# Side-chain requirements of an antibody Fv against a DUF1883 domain-containing protein

The target, a DUF1883 domain-containing protein, was represented by this sequence: MARVKASLKLFGGDTVVVRCSERCHIHLMSENKRLKETQTDILSVQDRDNAWLTVPYTGVWNVLIDSHSQSLEHSISYIAA

The starting antibody Fv was: VH: QVQLQESGPGLVKPSETLSLTCTVSGFSVSSYAVHWVRQAPGKGLEWLGVIKLLGLTFYNTPFTSRLTISVDTSKNQFSLKLSSVTAADTAVYYCARGSDGIYDHWGQGTLVTVSS VL: EIVLTQSPDFQSVTPKEKVTITCRASQSIDSYLHWYQQKPDQSPKLLIKHASTLQSGIPSRFSGSGSGTDFTLTINSLEAEDAATYYCQQYDRLPLTFGQGTKLEIK

Predicted structure:
């Protein structure tokens, strides 16, 4: 079950770094979708314990982590452009 | 006081590699992204690329095969290398510090002329 | 890629008059547009950030407005020192892009 773990104001080209204590699905979703053809409104990595996700445009982005573990530990940071 | 200063040879021959440095002071090279922008004589500004913390880079599409941006933390310097240059690469080259979605400080620029 | 189209390309203006420069983006960039001033043989200087926020140290005769695709830089009561080329620049998405520039001259 995916849960919002952070909401981040990011500028286009910023890179979000997510690490998890176990393998999970990691999503970075734009809160304010810009385009009907939305291939760039969601960035995902599947079955990983980390993600390095560069946002394609500026806005508020939500980090969602999908894991079955209730004891999941994680860290979220970003590298500004 | 934050300062950036570009330096390098003023003249480069066609087909060779243009090599520039951006020497910085007043901030840590490990704390800010630095962008490179150029301006051909009488023309507008063109974004080339960025180097971020941990050495992450992004290059403008036309330059992905020719451009390398790097950092040397021991010298407080960023570097730009552009290979296989032509006369179209004649421009003033700027480095600029990125902060909160803006370029809050620019170097003075250095002219590079590509000519035989 | 976001194309920014400025208007006009060139304008000759009498001191103390109001000047309006526009910038139109090819797609919505929300408010993520900046305005720079560049004088001959100088590097660009930030005037307005995020469409409408005046940068510290910039005279209050400069103002910016707009969101989405249509943006305006206004100089109320132009001064001789304002002769320069003005660029809009979007920081919404990579690659970052600039407008083609608007050159202002003083009559």
């Amino acid at each position: 079950m995916a849960r919002v773990k952070a909401s981040l104001k990011l500028f286009g080209g910023d890179t979000v770094v997510v690490r998890c204590s176990e393998r999970c699905h990691i999503h970075l979703m734009s809160e304010n979708k810009r385009l009907k053809e939305t291939q760039t409104d969601i960035l995902s990595v599947q079955d990983r314990d980390n993600a390095w996700l560069t946002v394609p445009y500026t806005g508020v982005w939500n980090v969602l982590i999908d894991s079955h573990s209730q004891s999941l530990e994680h860290s979220i940071s970003y590298i500004a452009a | 006081q934050v300062q950036l200063q570009e330096s390098g040879p003023g003249l480069v021959k066609p087909s060779e590699t243009l090599s520039l440095t951006c020497t910085v002071s007043g901030f840590s090279v490990s704390s800010y992204a630095v962008h490179w922008v150029r301006q051909a004589p009488g023309k507008g500004l063109e974004w080339l690329g960025v180097i971020k913390l941990l050495g992450l880079t992004f290059y403008n599409t036309p330059f992905t095969s020719r451009l390398t941006i790097s950092v040397d933390t021991s010298k407080n310097q960023f570097s730009l290398k552009l290979s296989s240059v032509t006369a179209a690469d004649t421009a003033v080259y700027y480095c600029a510090r990125g902060s909160d979605g803006i370029y809050d400080h620019w170097g003075q620029g250095t002219l590079v002329t590509v000519s035989s | 890629e976001i194309v920014l189209t400025q208007s006009p390309d060139f304008q000759s203006v009498t001191p103390k008059e109001k000047v309006t420069i526009t910038c139109r983006a090819s797609q919505s960039i929300d408010s993520y547009l900046h305005w720079y001033q560049q004088k001959p043989d100088q590097s660009p200087k930030l005037l307005i950030k995020h469409a409408s926020t005046l940068q510290s140290g910039i005279p209050s005769r400069f103002s910016g407005s707009g969101s989405g695709t249509d943006f305006t830089l206004t100089i109320n009561s132009l001064e001789a020192e304002d002769a320069a080329t003005y660029y809009c620049q979007q920081y919404d998405r990579l690659p970052l892009t600039f407008g083609q520039g608007t050159k202002l001259e003083i009559k």

The site centred on target residues Phe11–Gly13, Tyr57–Thr58 and Ile79–Ala81. Heavy CDR-H2 lay against the last stretch and reached target Gly13, Thr15 and Trp52, while light CDR-L3 touched all three stretches and target Arg34. All structures and outcomes were model predictions, untested by experiment.

Antibody residues are labelled heavy or light and numbered sequentially along each chain. Each round was compared with the template, the best design up to that point.

## Round 1. Light p.Asp92Thr

Light Asp92, replaced by threonine, had formed a salt bridge with target Arg34 and hydrogen bonds with target Thr58. Under this replacement, predicted affinity moved downward. No reliable pose emerged, possibly because the lost charge had helped to anchor the loop.

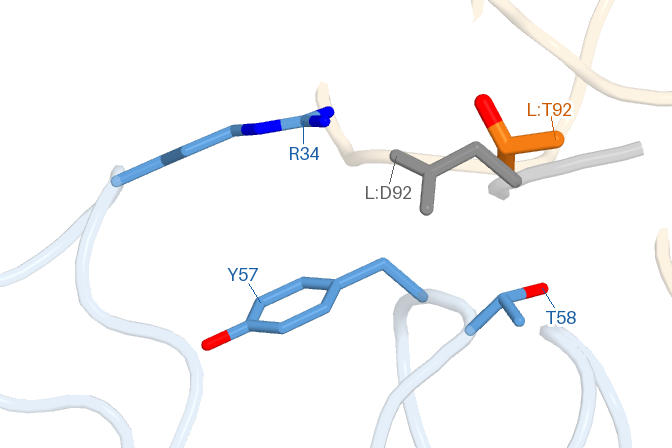
Light p.Asp92Thr is shown with the old side chain gray, the new one orange, and target Arg34, Tyr57 and Thr58 blue. These views use one predicted model apiece and draw its polar contacts as dashes; only those that persist from model to model count as bonds in the text.

## Round 2. Light p.Leu94Thr

Light Leu94, which rested on target Gly13, became threonine. As long as this replacement was included, the binder was expected to underperform the template. Its placement was uncertain; a shorter, more polar residue may have covered the glycine less well.

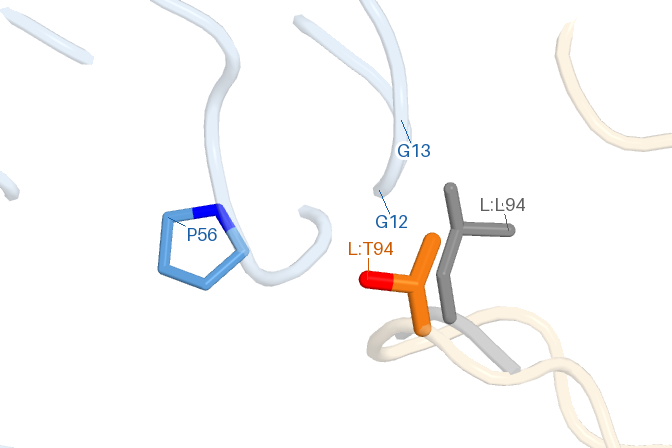
Light p.Leu94Thr is shown with target Gly12, Gly13 and Pro56.

## Round 3. Light p.Leu96Arg

Arginine replaced light Leu96, which had no persistent target contact. What this produced was much tighter predicted binding, and it entered the template. The arginine hydrogen-bonded to the backbone of target Gly12, and heavy Lys52 gained packing against target Ile79. The long hydrogen-bond donor probably reached a partner unavailable to leucine.

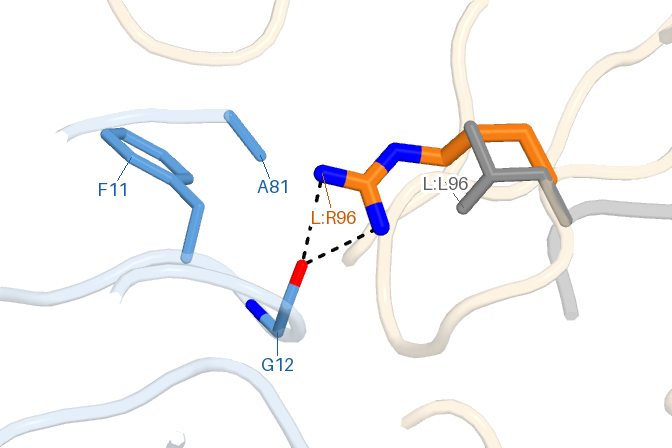
Light p.Leu96Arg is shown with target Phe11, Gly12 and Ala81.

## Round 4. Heavy p.Asp100Asn

Heavy Asp100, which grazed target Phe11, became asparagine. With this replacement, the binder was predicted to bind much as before, and the template stood. Asparagine packed against that ring, but the charge here apparently mattered little.

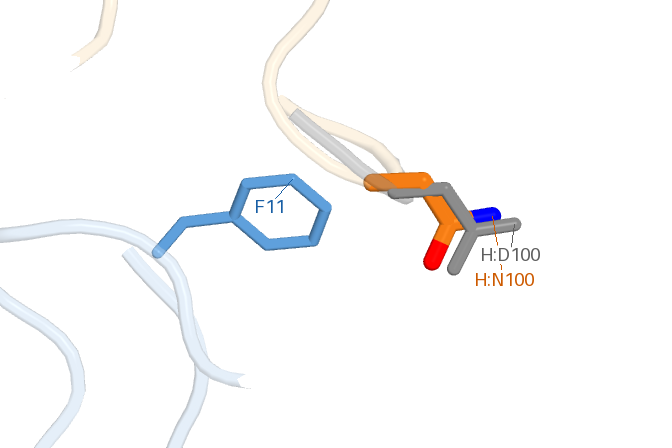
Heavy p.Asp100Asn is shown with target Phe11.

## Round 5. Heavy p.Leu53Thr

Threonine replaced heavy Leu53, which only brushed target Ile79. Under this replacement, computed affinity rose, and it was carried forward. The contact remained marginal and did not explain the gain.

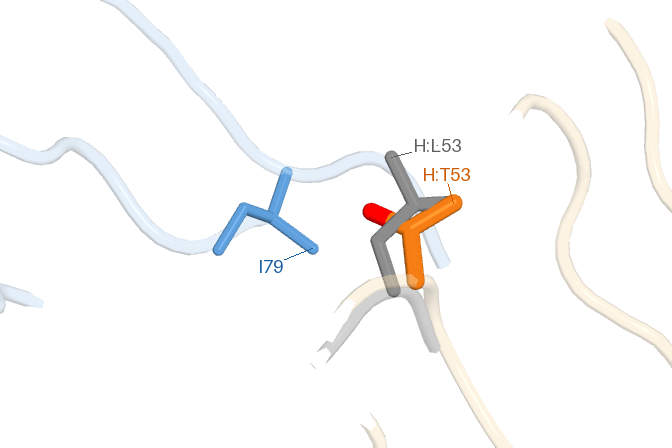
Heavy p.Leu53Thr is shown with target Ile79.

## Round 6. Heavy p.Leu56Gly and light p.Asp92Gly

Glycine replaced both heavy Leu56, which lay against target Thr15, Trp52 and Ile79, and light Asp92, the partner of target Arg34 and Thr58. With both included, the binder was expected to fall far short of the template. No dependable pose resulted. Lost packing, lost charge and greater loop flexibility could all have contributed.

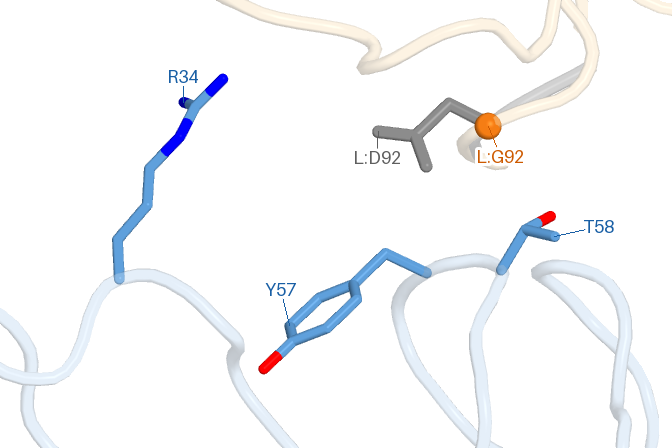
Light p.Asp92Gly is shown with target Arg34, Tyr57 and Thr58.

## Round 7. Heavy p.Gly101Asn

Heavy Gly101, in faint contact with target Phe11, became asparagine. What this produced was weaker modelled binding. Asparagine packed against the ring, and light Asp92 gained a backbone hydrogen bond with target Gly12. The loop may have needed glycine's small size or flexibility more than these contacts.

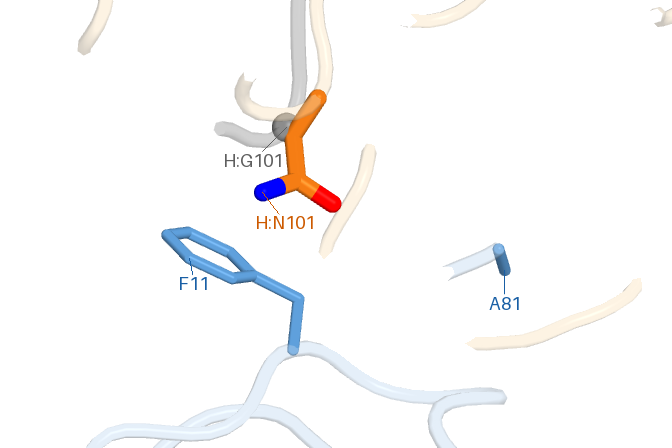
Heavy p.Gly101Asn is shown with target Phe11 and Ala81.

## Round 8. Heavy p.His35Glu and light p.Asp92Asn

Glutamate replaced heavy His35, which skimmed target Ala81, and asparagine replaced light Asp92, which held target Arg34 and Thr58. With this pair, the binder was predicted to bind far less avidly. The pose was unresolved. Asparagine could not preserve the salt bridge, although the new acid may also have been costly.

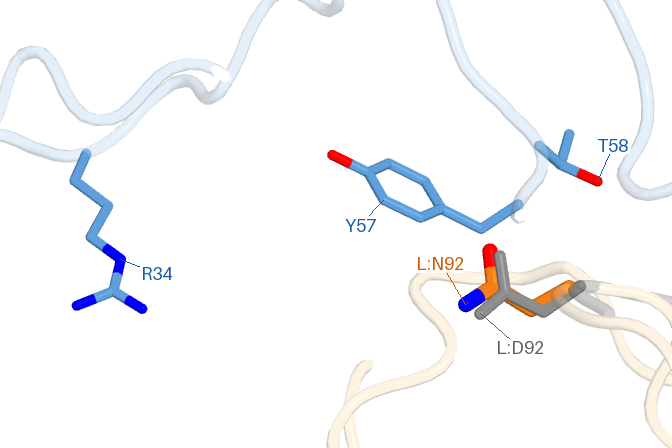
Light p.Asp92Asn is shown with target Arg34, Tyr57 and Thr58.

## Round 9. Heavy p.Val50Leu

Heavy Val50, which scarcely reached target Ala81, became leucine. Under this replacement, predicted affinity hardly moved, and valine was retained. Leucine packed against the alanine, suggesting room for a larger hydrophobic residue but little reward.

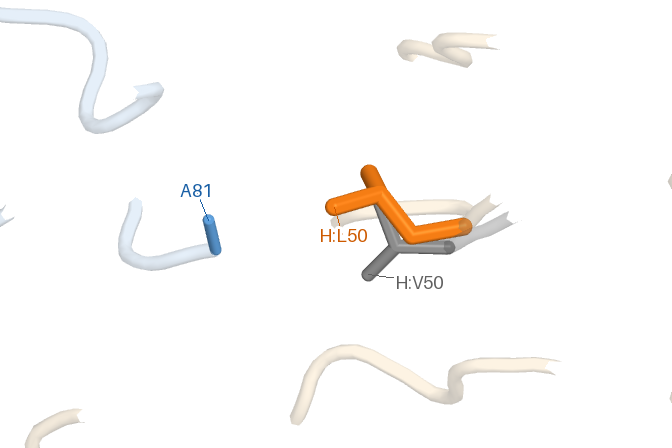
Heavy p.Val50Leu is shown with target Ala81.

## Round 10. Light p.Tyr91Met and light p.Arg93Asp

Methionine replaced light Tyr91, whose ring met target Phe11 and whose backbone bonded to target Thr58. Aspartate replaced light Arg93, which lay on target Tyr57 near the like-charged target Arg34. As long as both were present, the binder was expected to trail the template badly. It could not be placed reliably; lost packing perhaps outweighed any relief of charge repulsion.

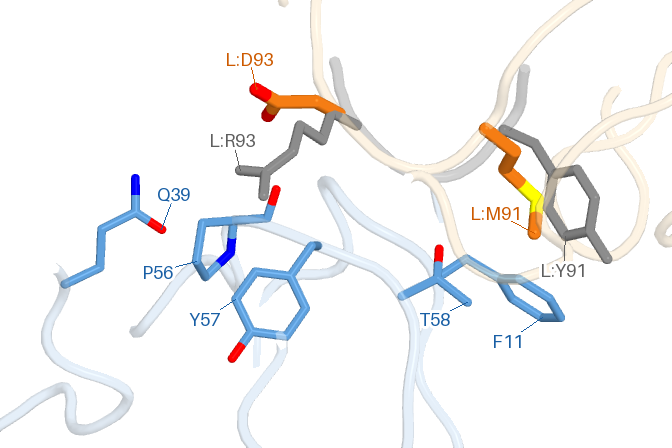
Light p.Tyr91Met and p.Arg93Asp are laid onto the template's pose, with target Phe11, Gln39, Pro56, Tyr57 and Thr58.

## Round 11. Heavy p.Gly101Tyr

Tyrosine replaced heavy Gly101, which grazed target Phe11. The result was weaker predicted binding. Tyrosine contacted target Phe11, Asp14 and Ala80, hydrogen-bonding to the aspartate, and the light chain also gained contacts. However, heavy Ala33 lost its packing against target Ala81, and light Tyr91 its bond to target Thr58. As with asparagine, a side chain here probably strained the fit.

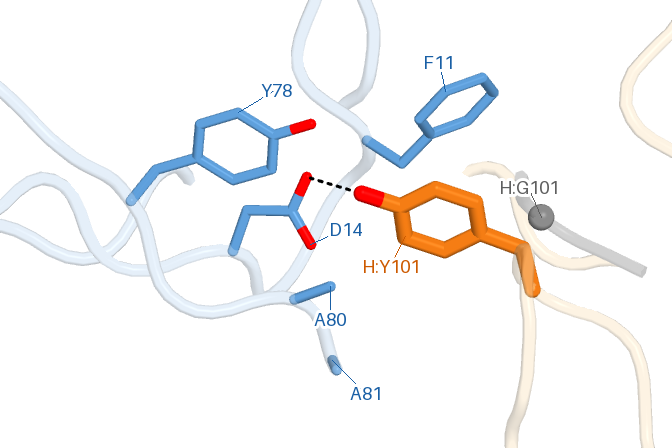
Heavy p.Gly101Tyr is shown with target Phe11, Asp14, Tyr78, Ala80 and Ala81.

## Round 12. Heavy p.Leu56Val

Heavy Leu56, against target Thr15, Trp52 and Ile79, was shortened to valine. With this replacement, the binder was expected to bind about as avidly, and leucine stayed. Valine kept only the isoleucine contact, while heavy Lys52 lost target Thr15 and heavy Leu54 lost target Trp52. New hydrogen bonds from heavy Thr53 to the backbone of target Ala80 may have compensated.

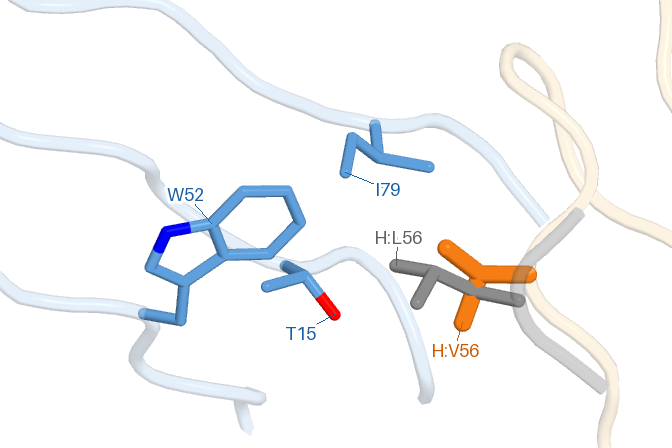
Heavy p.Leu56Val is shown with target Thr15, Trp52 and Ile79.

## Round 13. Heavy p.His35Ala and light p.Asp92Ser

Heavy His35, at the edge of target Ala81, became alanine, and light Asp92, bonded to target Arg34 and Thr58, became serine. Under these replacements, computed affinity fell steeply. As in every variant lacking this aspartate, no trustworthy pose emerged, implicating the salt bridge without excluding a role for the histidine.

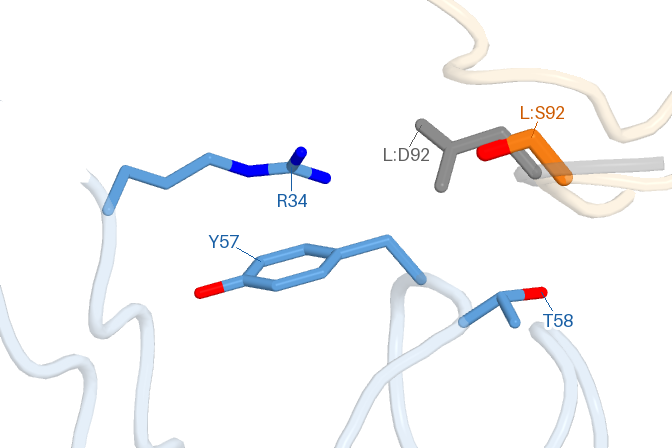
Light p.Asp92Ser is shown with target Arg34, Tyr57 and Thr58.

## Round 14. Heavy p.Thr53Asp

Aspartate replaced heavy Thr53, which lightly touched target Ile79. As long as it was included, the binder was predicted to underperform the template greatly. Aspartate pressed against the isoleucine, while heavy Leu54 lost target Trp52 and Ile79, and heavy Lys52 lost target Ala80. A charge against this hydrophobic surface probably unsettled the loop.

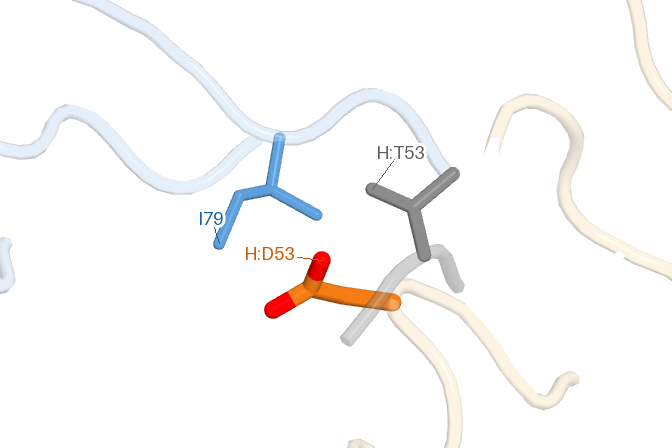
Heavy p.Thr53Asp is shown with target Ile79.

## Round 15. Heavy p.Lys52Gly and light p.Tyr91Thr

Glycine replaced heavy Lys52, which hydrogen-bonded to target Gly13 and Thr15 and lay along target Ile79–Ala81. Threonine replaced light Tyr91, a partner of target Phe11 and Thr58. What the pair produced was much weaker modelled binding. Glycine only brushed target Ile79 and Ala80, and threonine kept just the backbone bond to target Thr58. New contacts from heavy Val50, Thr53 and Phe58 apparently could not make up for two large side chains.

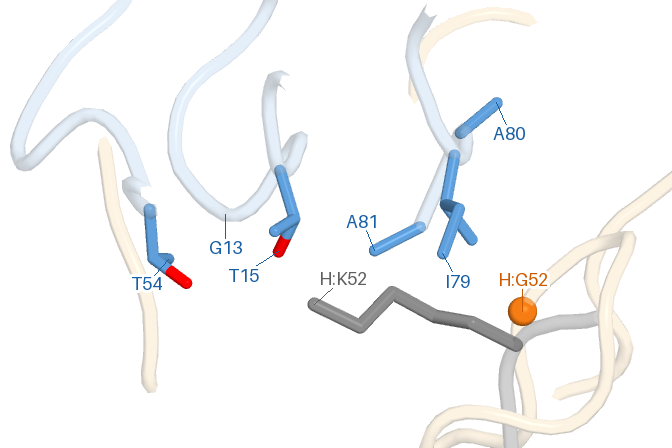
Heavy p.Lys52Gly is shown with target Gly13, Thr15, Thr54, Ile79, Ala80 and Ala81.

## Round 16. Heavy p.His35Tyr and heavy p.Asp100Val

Tyrosine replaced heavy His35, which skimmed target Ala81, and valine replaced heavy Asp100, by now packed against target Phe11. With both, the binder was expected to bind far less avidly. Tyrosine packed against the alanine and hydrogen-bonded to its backbone, and valine kept the ring contact. These contacts left the loss unexplained.

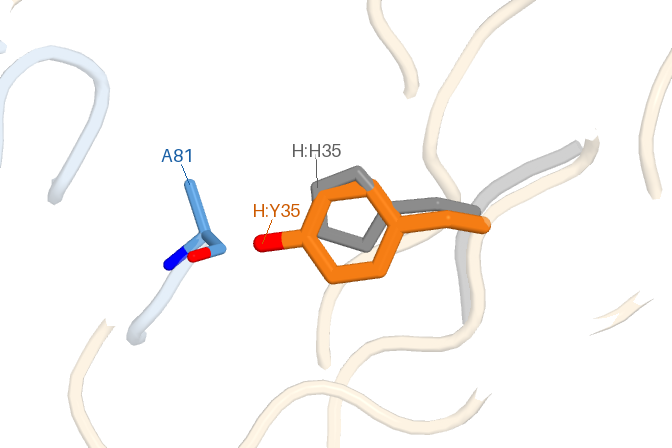
Heavy p.His35Tyr is shown with target Ala81.

## Round 17. Heavy p.Leu56Tyr and heavy p.Gly98Asn

Heavy Leu56, against target Thr15, Trp52 and Ile79, became tyrosine, and heavy Gly98, without a stable contact, became asparagine. Under these replacements, predicted affinity moved upward, and both entered the template. Tyrosine kept only the isoleucine contact, while heavy Asn98 and His35 hydrogen-bonded to the backbone of target Ala81. CDR-H2 traded contacts as in round 12, with heavy Thr53 bonding to target Ala80. That trade had been neutral, so closer engagement of target Ala81 plausibly helped, although neither replacement was tested alone.

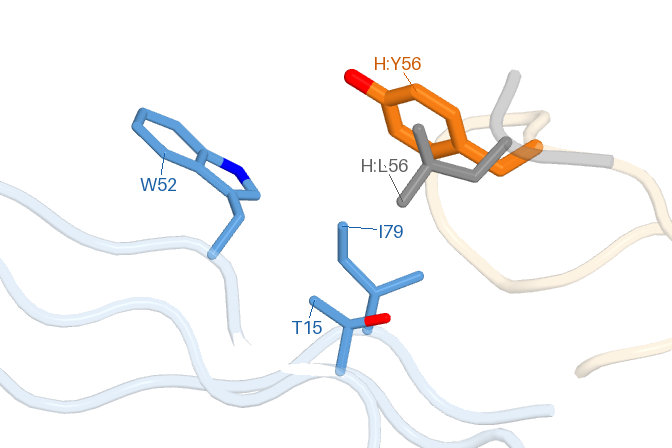
Heavy p.Leu56Tyr is shown with target Thr15, Trp52 and Ile79.

## Round 18. Heavy p.Asn98Phe

Phenylalanine replaced heavy Asn98, which bonded to the backbone of target Ala81. What this produced was essentially unaltered predicted binding, so asparagine remained. The ring packed against target Phe11 and Ala81, perhaps offsetting the lost hydrogen bond.

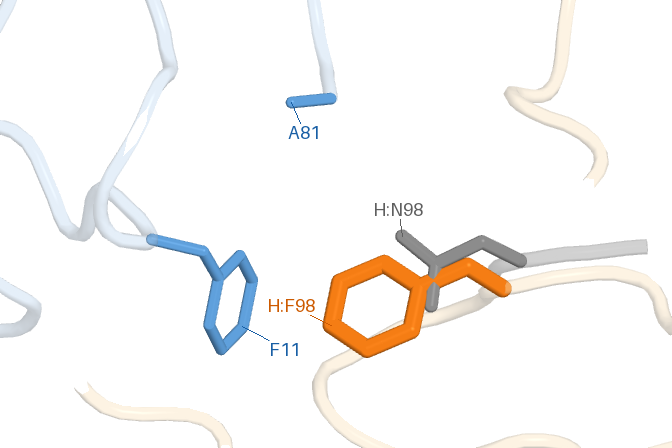
Heavy p.Asn98Phe is shown with target Phe11 and Ala81.

## What the predictions favored

The best design came from round 17 and was predicted to bind far better than the start. It combined light p.Leu96Arg with heavy p.Leu53Thr, p.Leu56Tyr and p.Gly98Asn: VH: QVQLQESGPGLVKPSETLSLTCTVSGFSVSSYAVHWVRQAPGKGLEWLGVIKTLGYTFYNTPFTSRLTISVDTSKNQFSLKLSSVTAADTAVYYCARNSDGIYDHWGQGTLVTVSS VL: EIVLTQSPDFQSVTPKEKVTITCRASQSIDSYLHWYQQKPDQSPKLLIKHASTLQSGIPSRFSGSGSGTDFTLTINSLEAEDAATYYCQQYDRLPRTFGQGTKLEIK

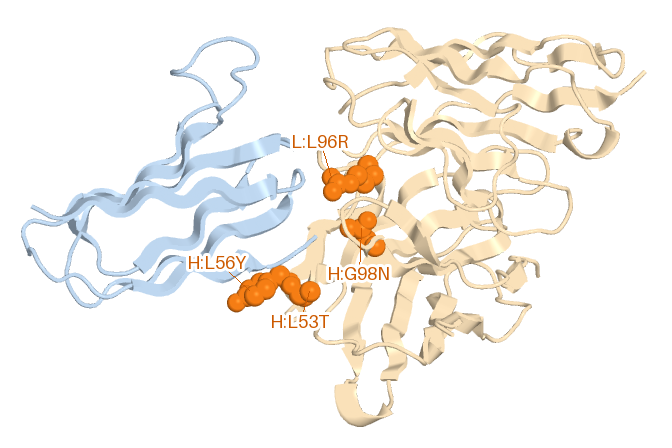
The final complex is shown with the target pale blue, the binder pale orange and the side chains that differ from the start as orange spheres.

In the light chain, the predictions favored an acid at position 92 for target Arg34 and Thr58, a long donor at 96 for the backbone of target Gly12, and leucine at 94 over target Gly13. In the heavy chain, they favored small, neutral threonine at 53 and glycine at 101. Heavy position 56 accepted several side chains able to pack against target Ile79, and heavy 98 could meet target Ala81 by either hydrogen bonding or packing. Heavy His35 and Lys52 and light Tyr91 and Arg93 seemed worth keeping, although they were varied only in pairs.

The predictions disfavored removing light Asp92, placing an acid at heavy 53, and enlarging heavy Gly101, even when that added contacts.